Client: The target is the archaeal UPF0235 protein LFW1441_00406: MRFVVRVTPNAKETAFFMRDGVFCCRLKAKPLEGKANRELEETLSEALGKKVKIVRGAKSREKTCETDANEDDLKKIFDAGVAEPGQKGQ

The starting nanobody, numbered sequentially along its chain, is: QVQLQESGGGLVQAGGSLRLSCAVSGITVSTNNMYWYRQAPGKQRELVAIILSKGRTFYADSAKGRFTISRDNTKNTVYLQMDNLKPEDTAVYYCNAYYNSKNYWGQGTQVTVSS

The predicted pose of the binder on its target:
């Protein structure tokens, strides 16, 4: 399936959540040299257990991704809102 | 055959702690993502915590700062340490794995937090 995600790079913590009906992702990687794109694909692929690739919008904050994961599995992660615990910053 | 079996639930007073266990067979917890879900009466099953195959952990807002997911690879077991429990944490807790395009669920363990 394909889905659009709004990405915020250079964040304090990695997180997946919904805001105003939009899939949102915060990533720690800086928005340069494809680092945020690689982190998005890697992190979502790990979290969903299925490969996730950016297929459109590689240079945009709103990216189109493709995956073999089903829509319900995607929504369970984003609707719940989950975050990786911050480091020393508590 | 993939099998998941939860244990460690029970009745506890608010502010108390419980440690849930999920014994796993048929797959290896160190090479698969493992999940804890919970379901309160009349509510949808909700995600609580994730441990990814590489060891990264993620938490729902309701669990952050109070719950810790972990695993013991030698026992092929996943844990959920629950601290500072509140009555709203009362639910059946389920261990879950996604493997070969199938979801596997345990039978669940009841956690009841009294005020």
């Amino acid at each position: 399936m394909r889905f659009v995600v709004r990405v915020t790079p250079n964040a304090k913590e990695t997180a997946f959540f919904m805001r105003d009906g939009v899939f949102c992702c915060r990533l720690k990687a800086k928005p340069l040299e494809g680092k945020a794109n690689r982190e998005l694909e890697e992190t979502l692929s790990e979290a969903l257990g299925k490969k996730v690739k950016i297929v459109r919008g590689a240079k945009s904050r709103e990216k189109t991704c493709e995956t073999d994961a089903n829509e319900d599995d995607l929504k369970k992660i984003f609707d719940a809102g989950v975050a990786e615990p911050g480091q020393k910053g508590q | 055959q993939v099998q998941l079996q939860e244990s460690g639930g029970g009745l506890v007073q608010a502010g108390g702690s419980l440690r849930l266990s999920c014994a796993v067979s048929g797959i290896t917890v160190s090479t698969n993502n493992m999940y804890w879900y919970r379901q309160a009466p009349g509510k949808q099953r909700e995600l609580v915590a994730i441990i990814l195959s590489k060891g990264r952990t993620f938490y729902a807002d309701s669990a952050k700062g109070r719950f810790t997911i972990s695993r013991d690879n030698t026992k092929n077991t996943v844990y959920l340490q629950m601290d500072n429990l509140k009555p709203e944490d009362t639910a059946v807790y389920y261990c879950n794995a996604y493997y070969n395009s199938k979801n596997y669920w345990g039978q669940g363990t009841q956690v009841t937090v009294s005020s």

Consultant: All structures and outcomes here are computed predictions, unconfirmed by experiment.

Client: Can you tell me how binding shifts, if at all, with the Y35V/S101Q mutant?

Consultant: It isn't predicted to shift, so the starting design remains the running best. The binder's Tyr35 in CDR1 only grazes target Ala47, and its Ser101 in CDR3 hydrogen-bonds to target Lys50. Neither replacement keeps a steady contact, which suggests both interactions are dispensable here.

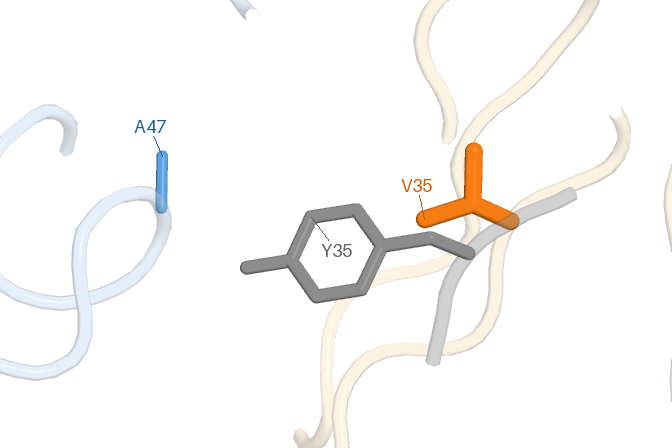
Y35V is shown near target Ala47, with the old side chain gray, the new one orange and the target blue. These views use one predicted model apiece and draw its polar contacts as dashes; the text goes by what most predictions agree on, which may be fewer bonds.

Client: Is the interaction with the target likely to be reinforced by Y98I?

Consultant: Yes, it is predicted to be reinforced, and this becomes the running best. In the binder's CDR3, Tyr98 hardly reaches target Asp73, whereas Ile98 rests against it. Isoleucine offers an acid no polar partner, so the benefit may come from a better fit of the smaller side chain.

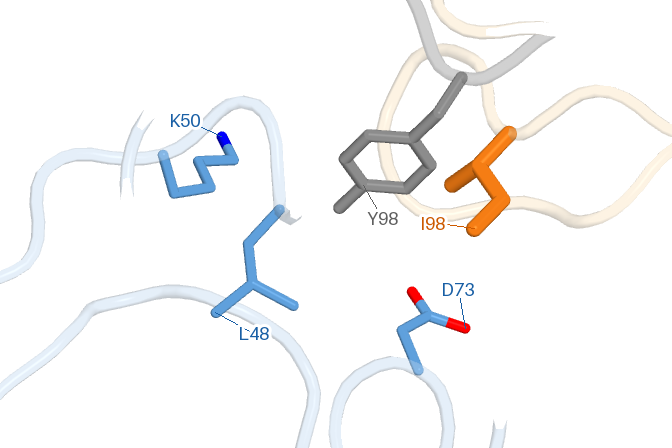
Y98I is shown with target Leu48, Lys50 and Asp73.

Client: Should I expect L52F/I98R to leave binding intact, or change it?

Consultant: Expect a change, much for the worse. In the running best, Leu52 in CDR2 lies against target Glu46 and Ala47, and Ile98 against target Asp73. The mutant cannot be placed reliably on the target, so its contacts can't tell us which replacement is responsible.

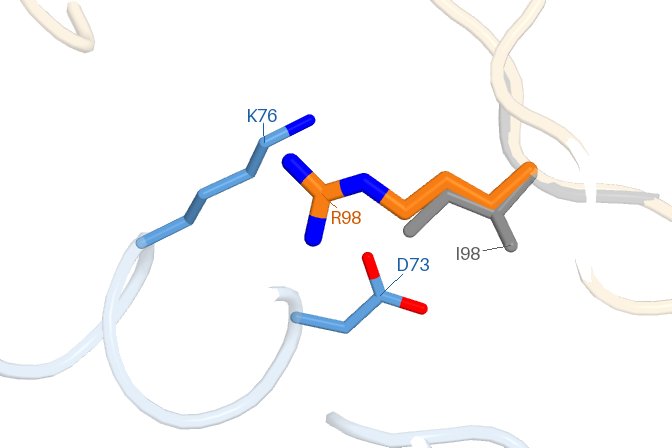
I98R is shown near target Asp73 and Lys76, with the mutant laid onto the earlier design's pose.

Client: How does binding shift, if at all, with L52F/N103D?

Consultant: Predicted binding shifts sharply downward. Beforehand, the binder's Asn103 hydrogen-bonds to target Asp73 and Lys76; afterward, there is no dependable binding arrangement to inspect. Phe52 is shared with the previous mutant, which makes it a suspect, though neither pair isolates it.

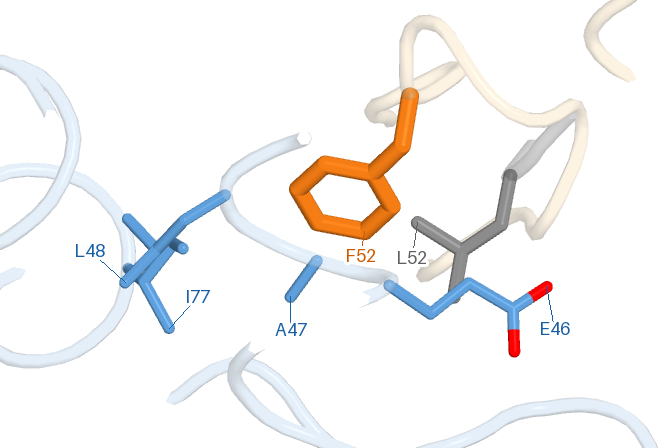
L52F is shown with target Glu46, Ala47, Leu48 and Ile77.

Client: Is I98K/N103D likely to reinforce the interaction?

Consultant: Yes, the prediction is a stronger interaction, and both replacements are carried forward. The binder's Lys98 turns simple packing against target Asp73 into a salt bridge. Its Asp103 gives up the asparagine's hydrogen bonds and puts a negative charge near that same acid, which looks unfavorable.

Elsewhere, binder Ala60 and Asp61 gain contacts with target Ala80, while binder Asn33, Leu47 and Phe58 lose some of theirs. The salt bridge plausibly outweighs the repulsion, but the two replacements can't be credited separately.

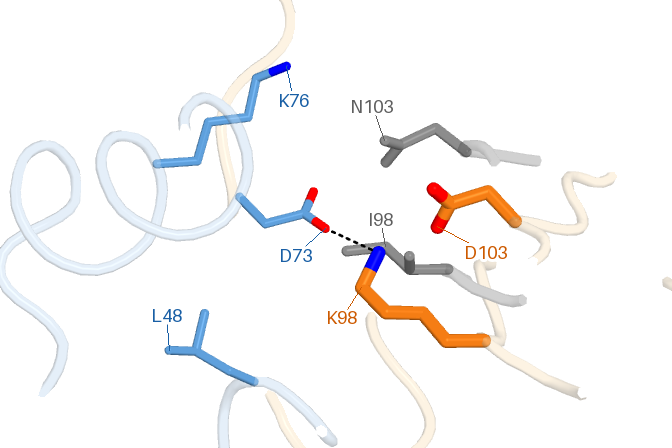
I98K/N103D is shown with target Leu48, Asp73 and Lys76.

Client: Would L52F/N100D leave binding intact, or change it?

Consultant: It changes predicted binding greatly for the worse. The binder's Asn100 has no stable target contact to lose, whereas its Leu52 sits on target Glu46 and Ala47. That again points toward Phe52, although the mutant's placement is too uncertain to show a cause.

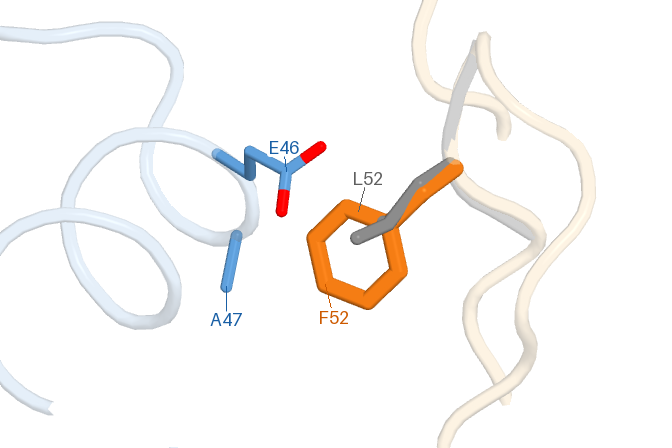
L52F is shown near target Glu46 and Ala47, with the mutant laid onto the earlier design's pose.

Client: Can you tell me whether binding shifts with L52F alone?

Consultant: It shifts far downward in the prediction, so this replacement is enough to do the damage. The binder's Phe52 still meets target Glu46 and Ala47, as leucine does, while its Ser101 loses the hydrogen bond to target Lys50. Those contacts hardly explain so large a drop. Perhaps the rigid ring is too bulky for CDR2 to settle against this target helix.

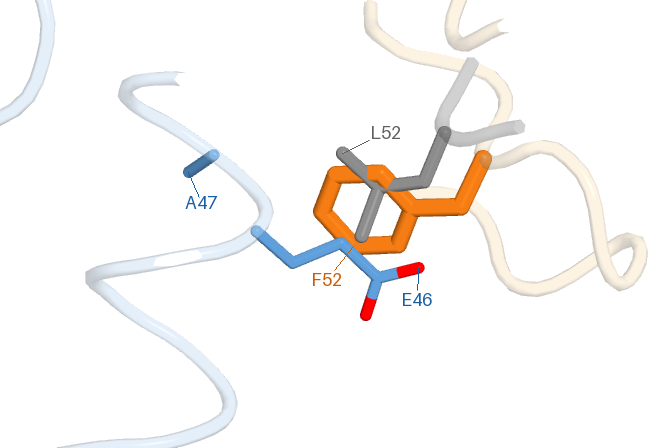
L52F is shown beside target Glu46 and Ala47.

Client: Is the interaction likely to be reinforced by N33L/L52F/K102S?

Consultant: No, it is predicted to be badly undermined. At binder position 33, a hydrogen bond to the backbone of target Glu46 gives way to packing against target Ala47. Binder position 102 makes no lasting contact either way. The binder's Asp103 gains a salt bridge to target Lys76, but nothing here appears to make up for Phe52.

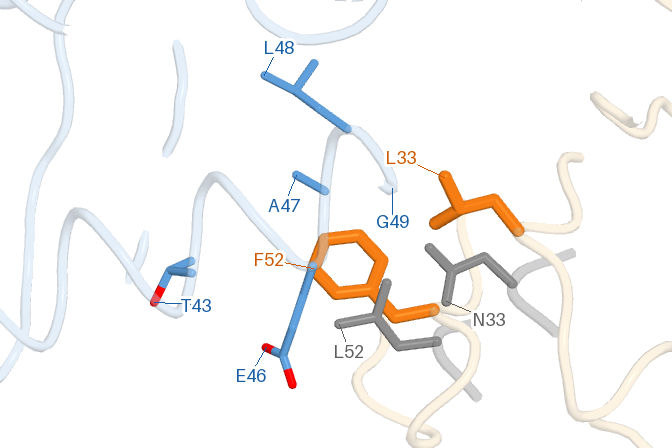
L52F and N33L are shown with target Thr43, Glu46, Ala47, Leu48 and Gly49.

Client: Should I expect K54N/R56Y/T57S to preserve binding, or change it?

Consultant: Expect a large change for the worse. The binder's Lys54 and Thr57 only brush the target, but its Arg56 hydrogen-bonds to target Thr43 and forms a salt bridge with target Glu84. Tyrosine cannot supply that positive charge, so losing the arginine is the likeliest cause. With three replacements and no trustworthy model of the complex, that remains an inference.

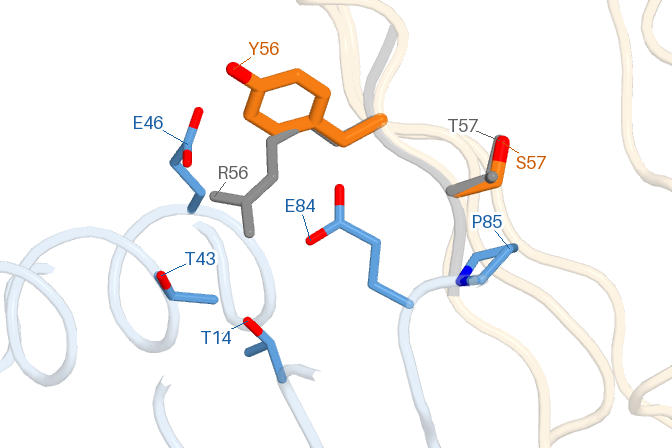
R56Y and T57S are laid onto the earlier design's pose, near target Thr14, Thr43, Glu46, Glu84 and Pro85.

Client: Which way does S101N shift binding, if at all?

Consultant: Predicted binding doesn't shift, and the running best keeps serine. The binder's Asn101 hydrogen-bonds to target Lys50 just as Ser101 does, one neutral polar side chain standing in for another.

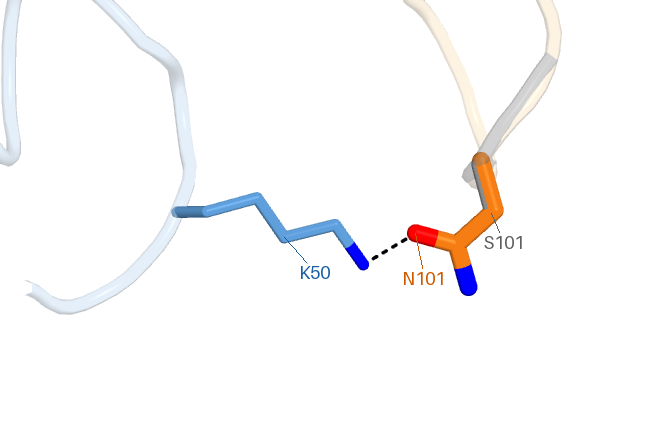
S101N is shown beside target Lys50.

Client: Is T57I/F58E/S101L likely to strengthen the interaction?

Consultant: No, the modelled interaction is much weaker, with no reliable placement on the target. In the running best, Phe58 nestles among target Thr14, Thr43, Val82, Ala83 and Glu84. Glutamate would remove that broad packing and bring a negative charge toward target Glu84, while the binder's Leu101 could not hydrogen-bond to target Lys50. I suspect F58E most, though it isn't isolated.

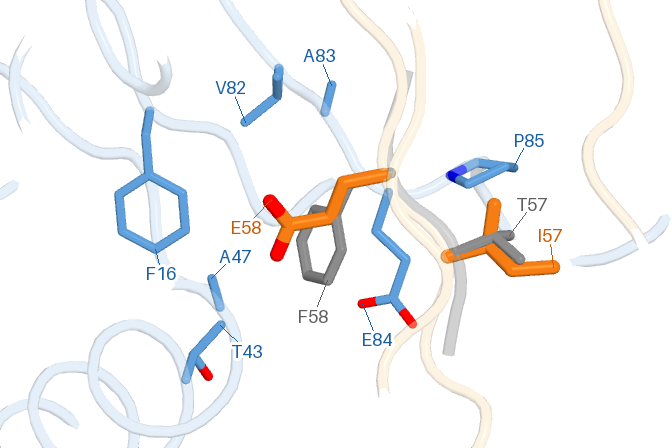
F58E and T57I are laid onto the earlier design's pose, near target residues including Thr43, Val82, Ala83 and Glu84.

Client: Should S101N/K102S leave binding intact, or alter it?

Consultant: It is expected to leave it intact, and neither replacement is kept. The binder's Asn101 preserves the hydrogen bond to target Lys50, and its position 102 has no steady partner as either lysine or serine.

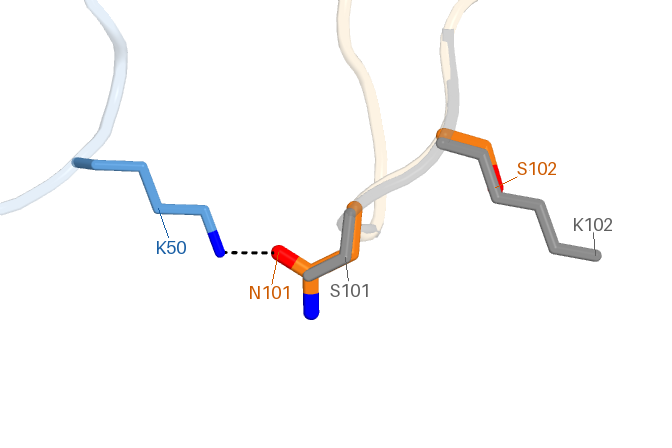
S101N/K102S is shown with target Lys50.

Client: What shift in binding, if any, comes with N33L/L52F?

Consultant: A steep downward shift is predicted. The binder's Leu33 loses the hydrogen bond to the backbone of target Glu46 and only skims the stretch from there to Gly49. Binder Leu47 and Ala60 also lose their packing against target Ile77 and Ala80, respectively. Since Phe52 alone causes a large drop, this says little about Leu33.

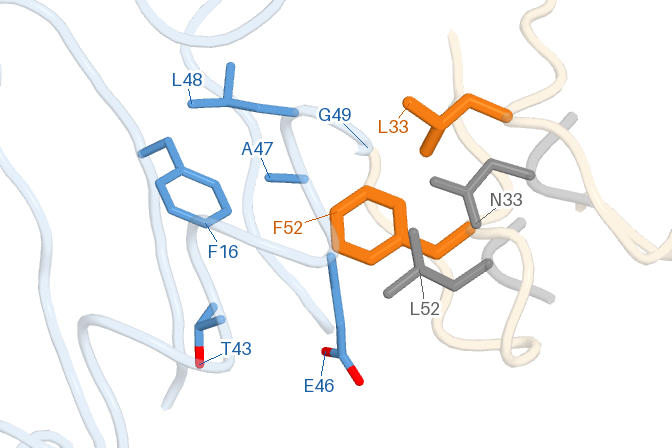
N33L/L52F is shown with target Phe16, Thr43 and Glu46 through Gly49.

Client: Is the interaction likely to be reinforced by N33L/K98R?

Consultant: No, it is predicted to stay as is, so the running best stands. The binder's Arg98 keeps the salt bridge to target Asp73 and also leans on target Lys76, while its Leu33 swaps a hydrogen bond for packing against target Leu48. Both seem tolerable here, which supports blaming Phe52 in the earlier mutants containing them.

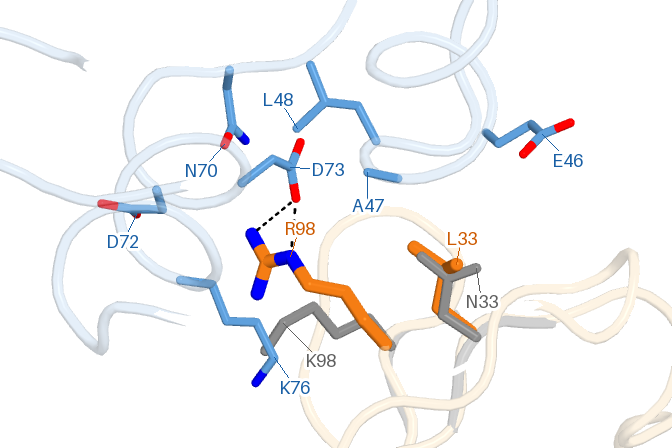
N33L/K98R is shown near target residues including Glu46, Leu48, Asp73 and Lys76, with the old binder laid onto the new pose.

Client: Should I expect L52G/T57N/S101E to leave binding intact, or change it?

Consultant: Expect a change for the better, and all three join the running best. The binder's Glu101 makes a salt bridge with target Lys50 in place of serine's hydrogen bond. Its Gly52 gives up leucine's packing and just grazes target Glu46, while its Asn57 stays as peripheral as threonine.

Nearby, binder Asn33 and Tyr35 gain hydrogen bonds to the backbone of target Ala47 and Leu48, respectively, and binder Ile50 now meets target Ala47. Removing the side chain at 52 may let the binder sit closer to the helix, which would also fit phenylalanine's poor showing. Still, that effect can't be separated from the new charge pair.

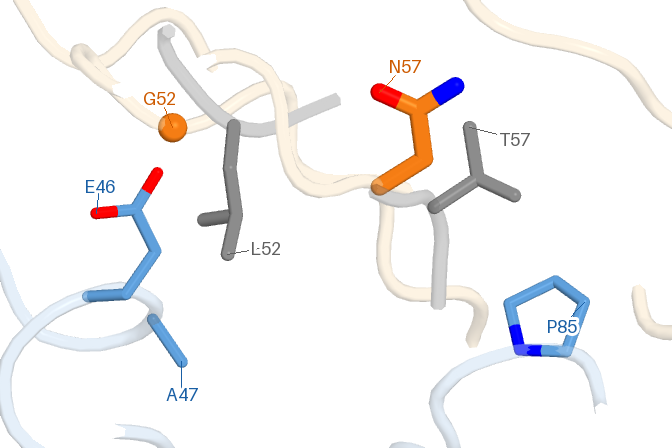
T57N and L52G are shown with target Glu46, Ala47 and Pro85.

Client: Can you tell me how binding shifts, if at all, with K54G/F58L?

Consultant: No shift is predicted, so these aren't carried forward. The binder's Gly54 keeps its hydrogen bond to target Glu46, since that bond uses the binder's backbone. Its Leu58 holds on to target Val82, Ala83 and Glu84 but loses Thr43, Glu46 and Ala47. Binder Asn33 and Tyr35 lose their newly gained hydrogen bonds, while binder Arg56 adds salt bridges to target Glu42 and Glu46, possibly balancing the losses.

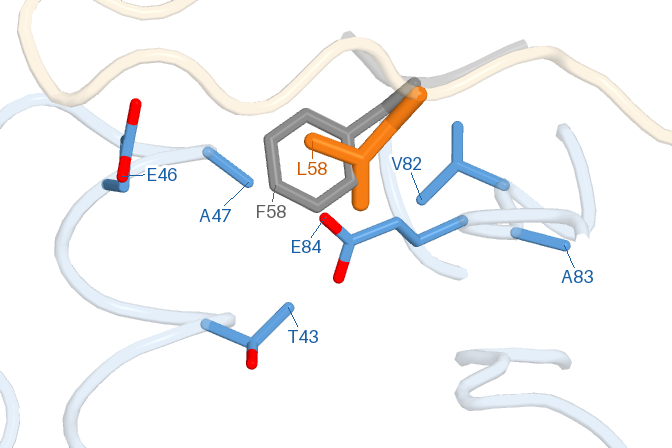
F58L is shown with target Thr43, Glu46, Ala47, Val82, Ala83 and Glu84.

Client: Which design comes out best overall?

Consultant: The one carrying L52G/T57N/Y98K/S101E/N103D, which is predicted to bind far better than the start and has a confidently modelled interface: QVQLQESGGGLVQAGGSLRLSCAVSGITVSTNNMYWYRQAPGKQRELVAIIGSKGRNFYADSAKGRFTISRDNTKNTVYLQMDNLKPEDTAVYYCNAKYNEKDYWGQGTQVTVSS

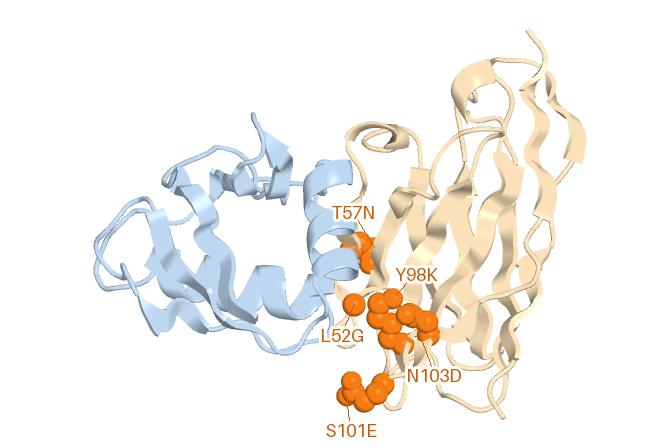
The whole final complex is shown with the target pale blue, the binder pale orange and the side chains that differ from the start as orange spheres.

Client: So what does this target want from a binder?

Consultant: The predictions favor complementary charges: binder Lys98 against target Asp73, with arginine apparently serving too, binder Glu101 against target Lys50, and binder Arg56 against target Glu84. The binder's Lys64 also pairs with target Glu13, though no mutant probes it.

They also favor a close fit around target Glu46 and Ala47. With glycine at binder position 52, the binder's backbone from 53 to 56 hydrogen-bonds to target Glu46, while its Asn33 and Tyr35 bond to the target's backbone. Binder position 58 suits a hydrophobic side chain, phenylalanine or leucine, against target Val82 through Glu84. The binder's Leu47 and Ile50 add packing against target Ile77, and its Tyr59 and Asp61 pair backbone to backbone with the target stretch from Ala80 to Ala83.

Binder positions 33, 54 and 102 appear more forgiving, and its Asp103, close to target Asp73, may merely be tolerated. The clearest thing to avoid is phenylalanine at binder position 52. On the less direct evidence of combined replacements, the predictions also argue against giving up the binder's Arg56 or putting an acid at its position 58.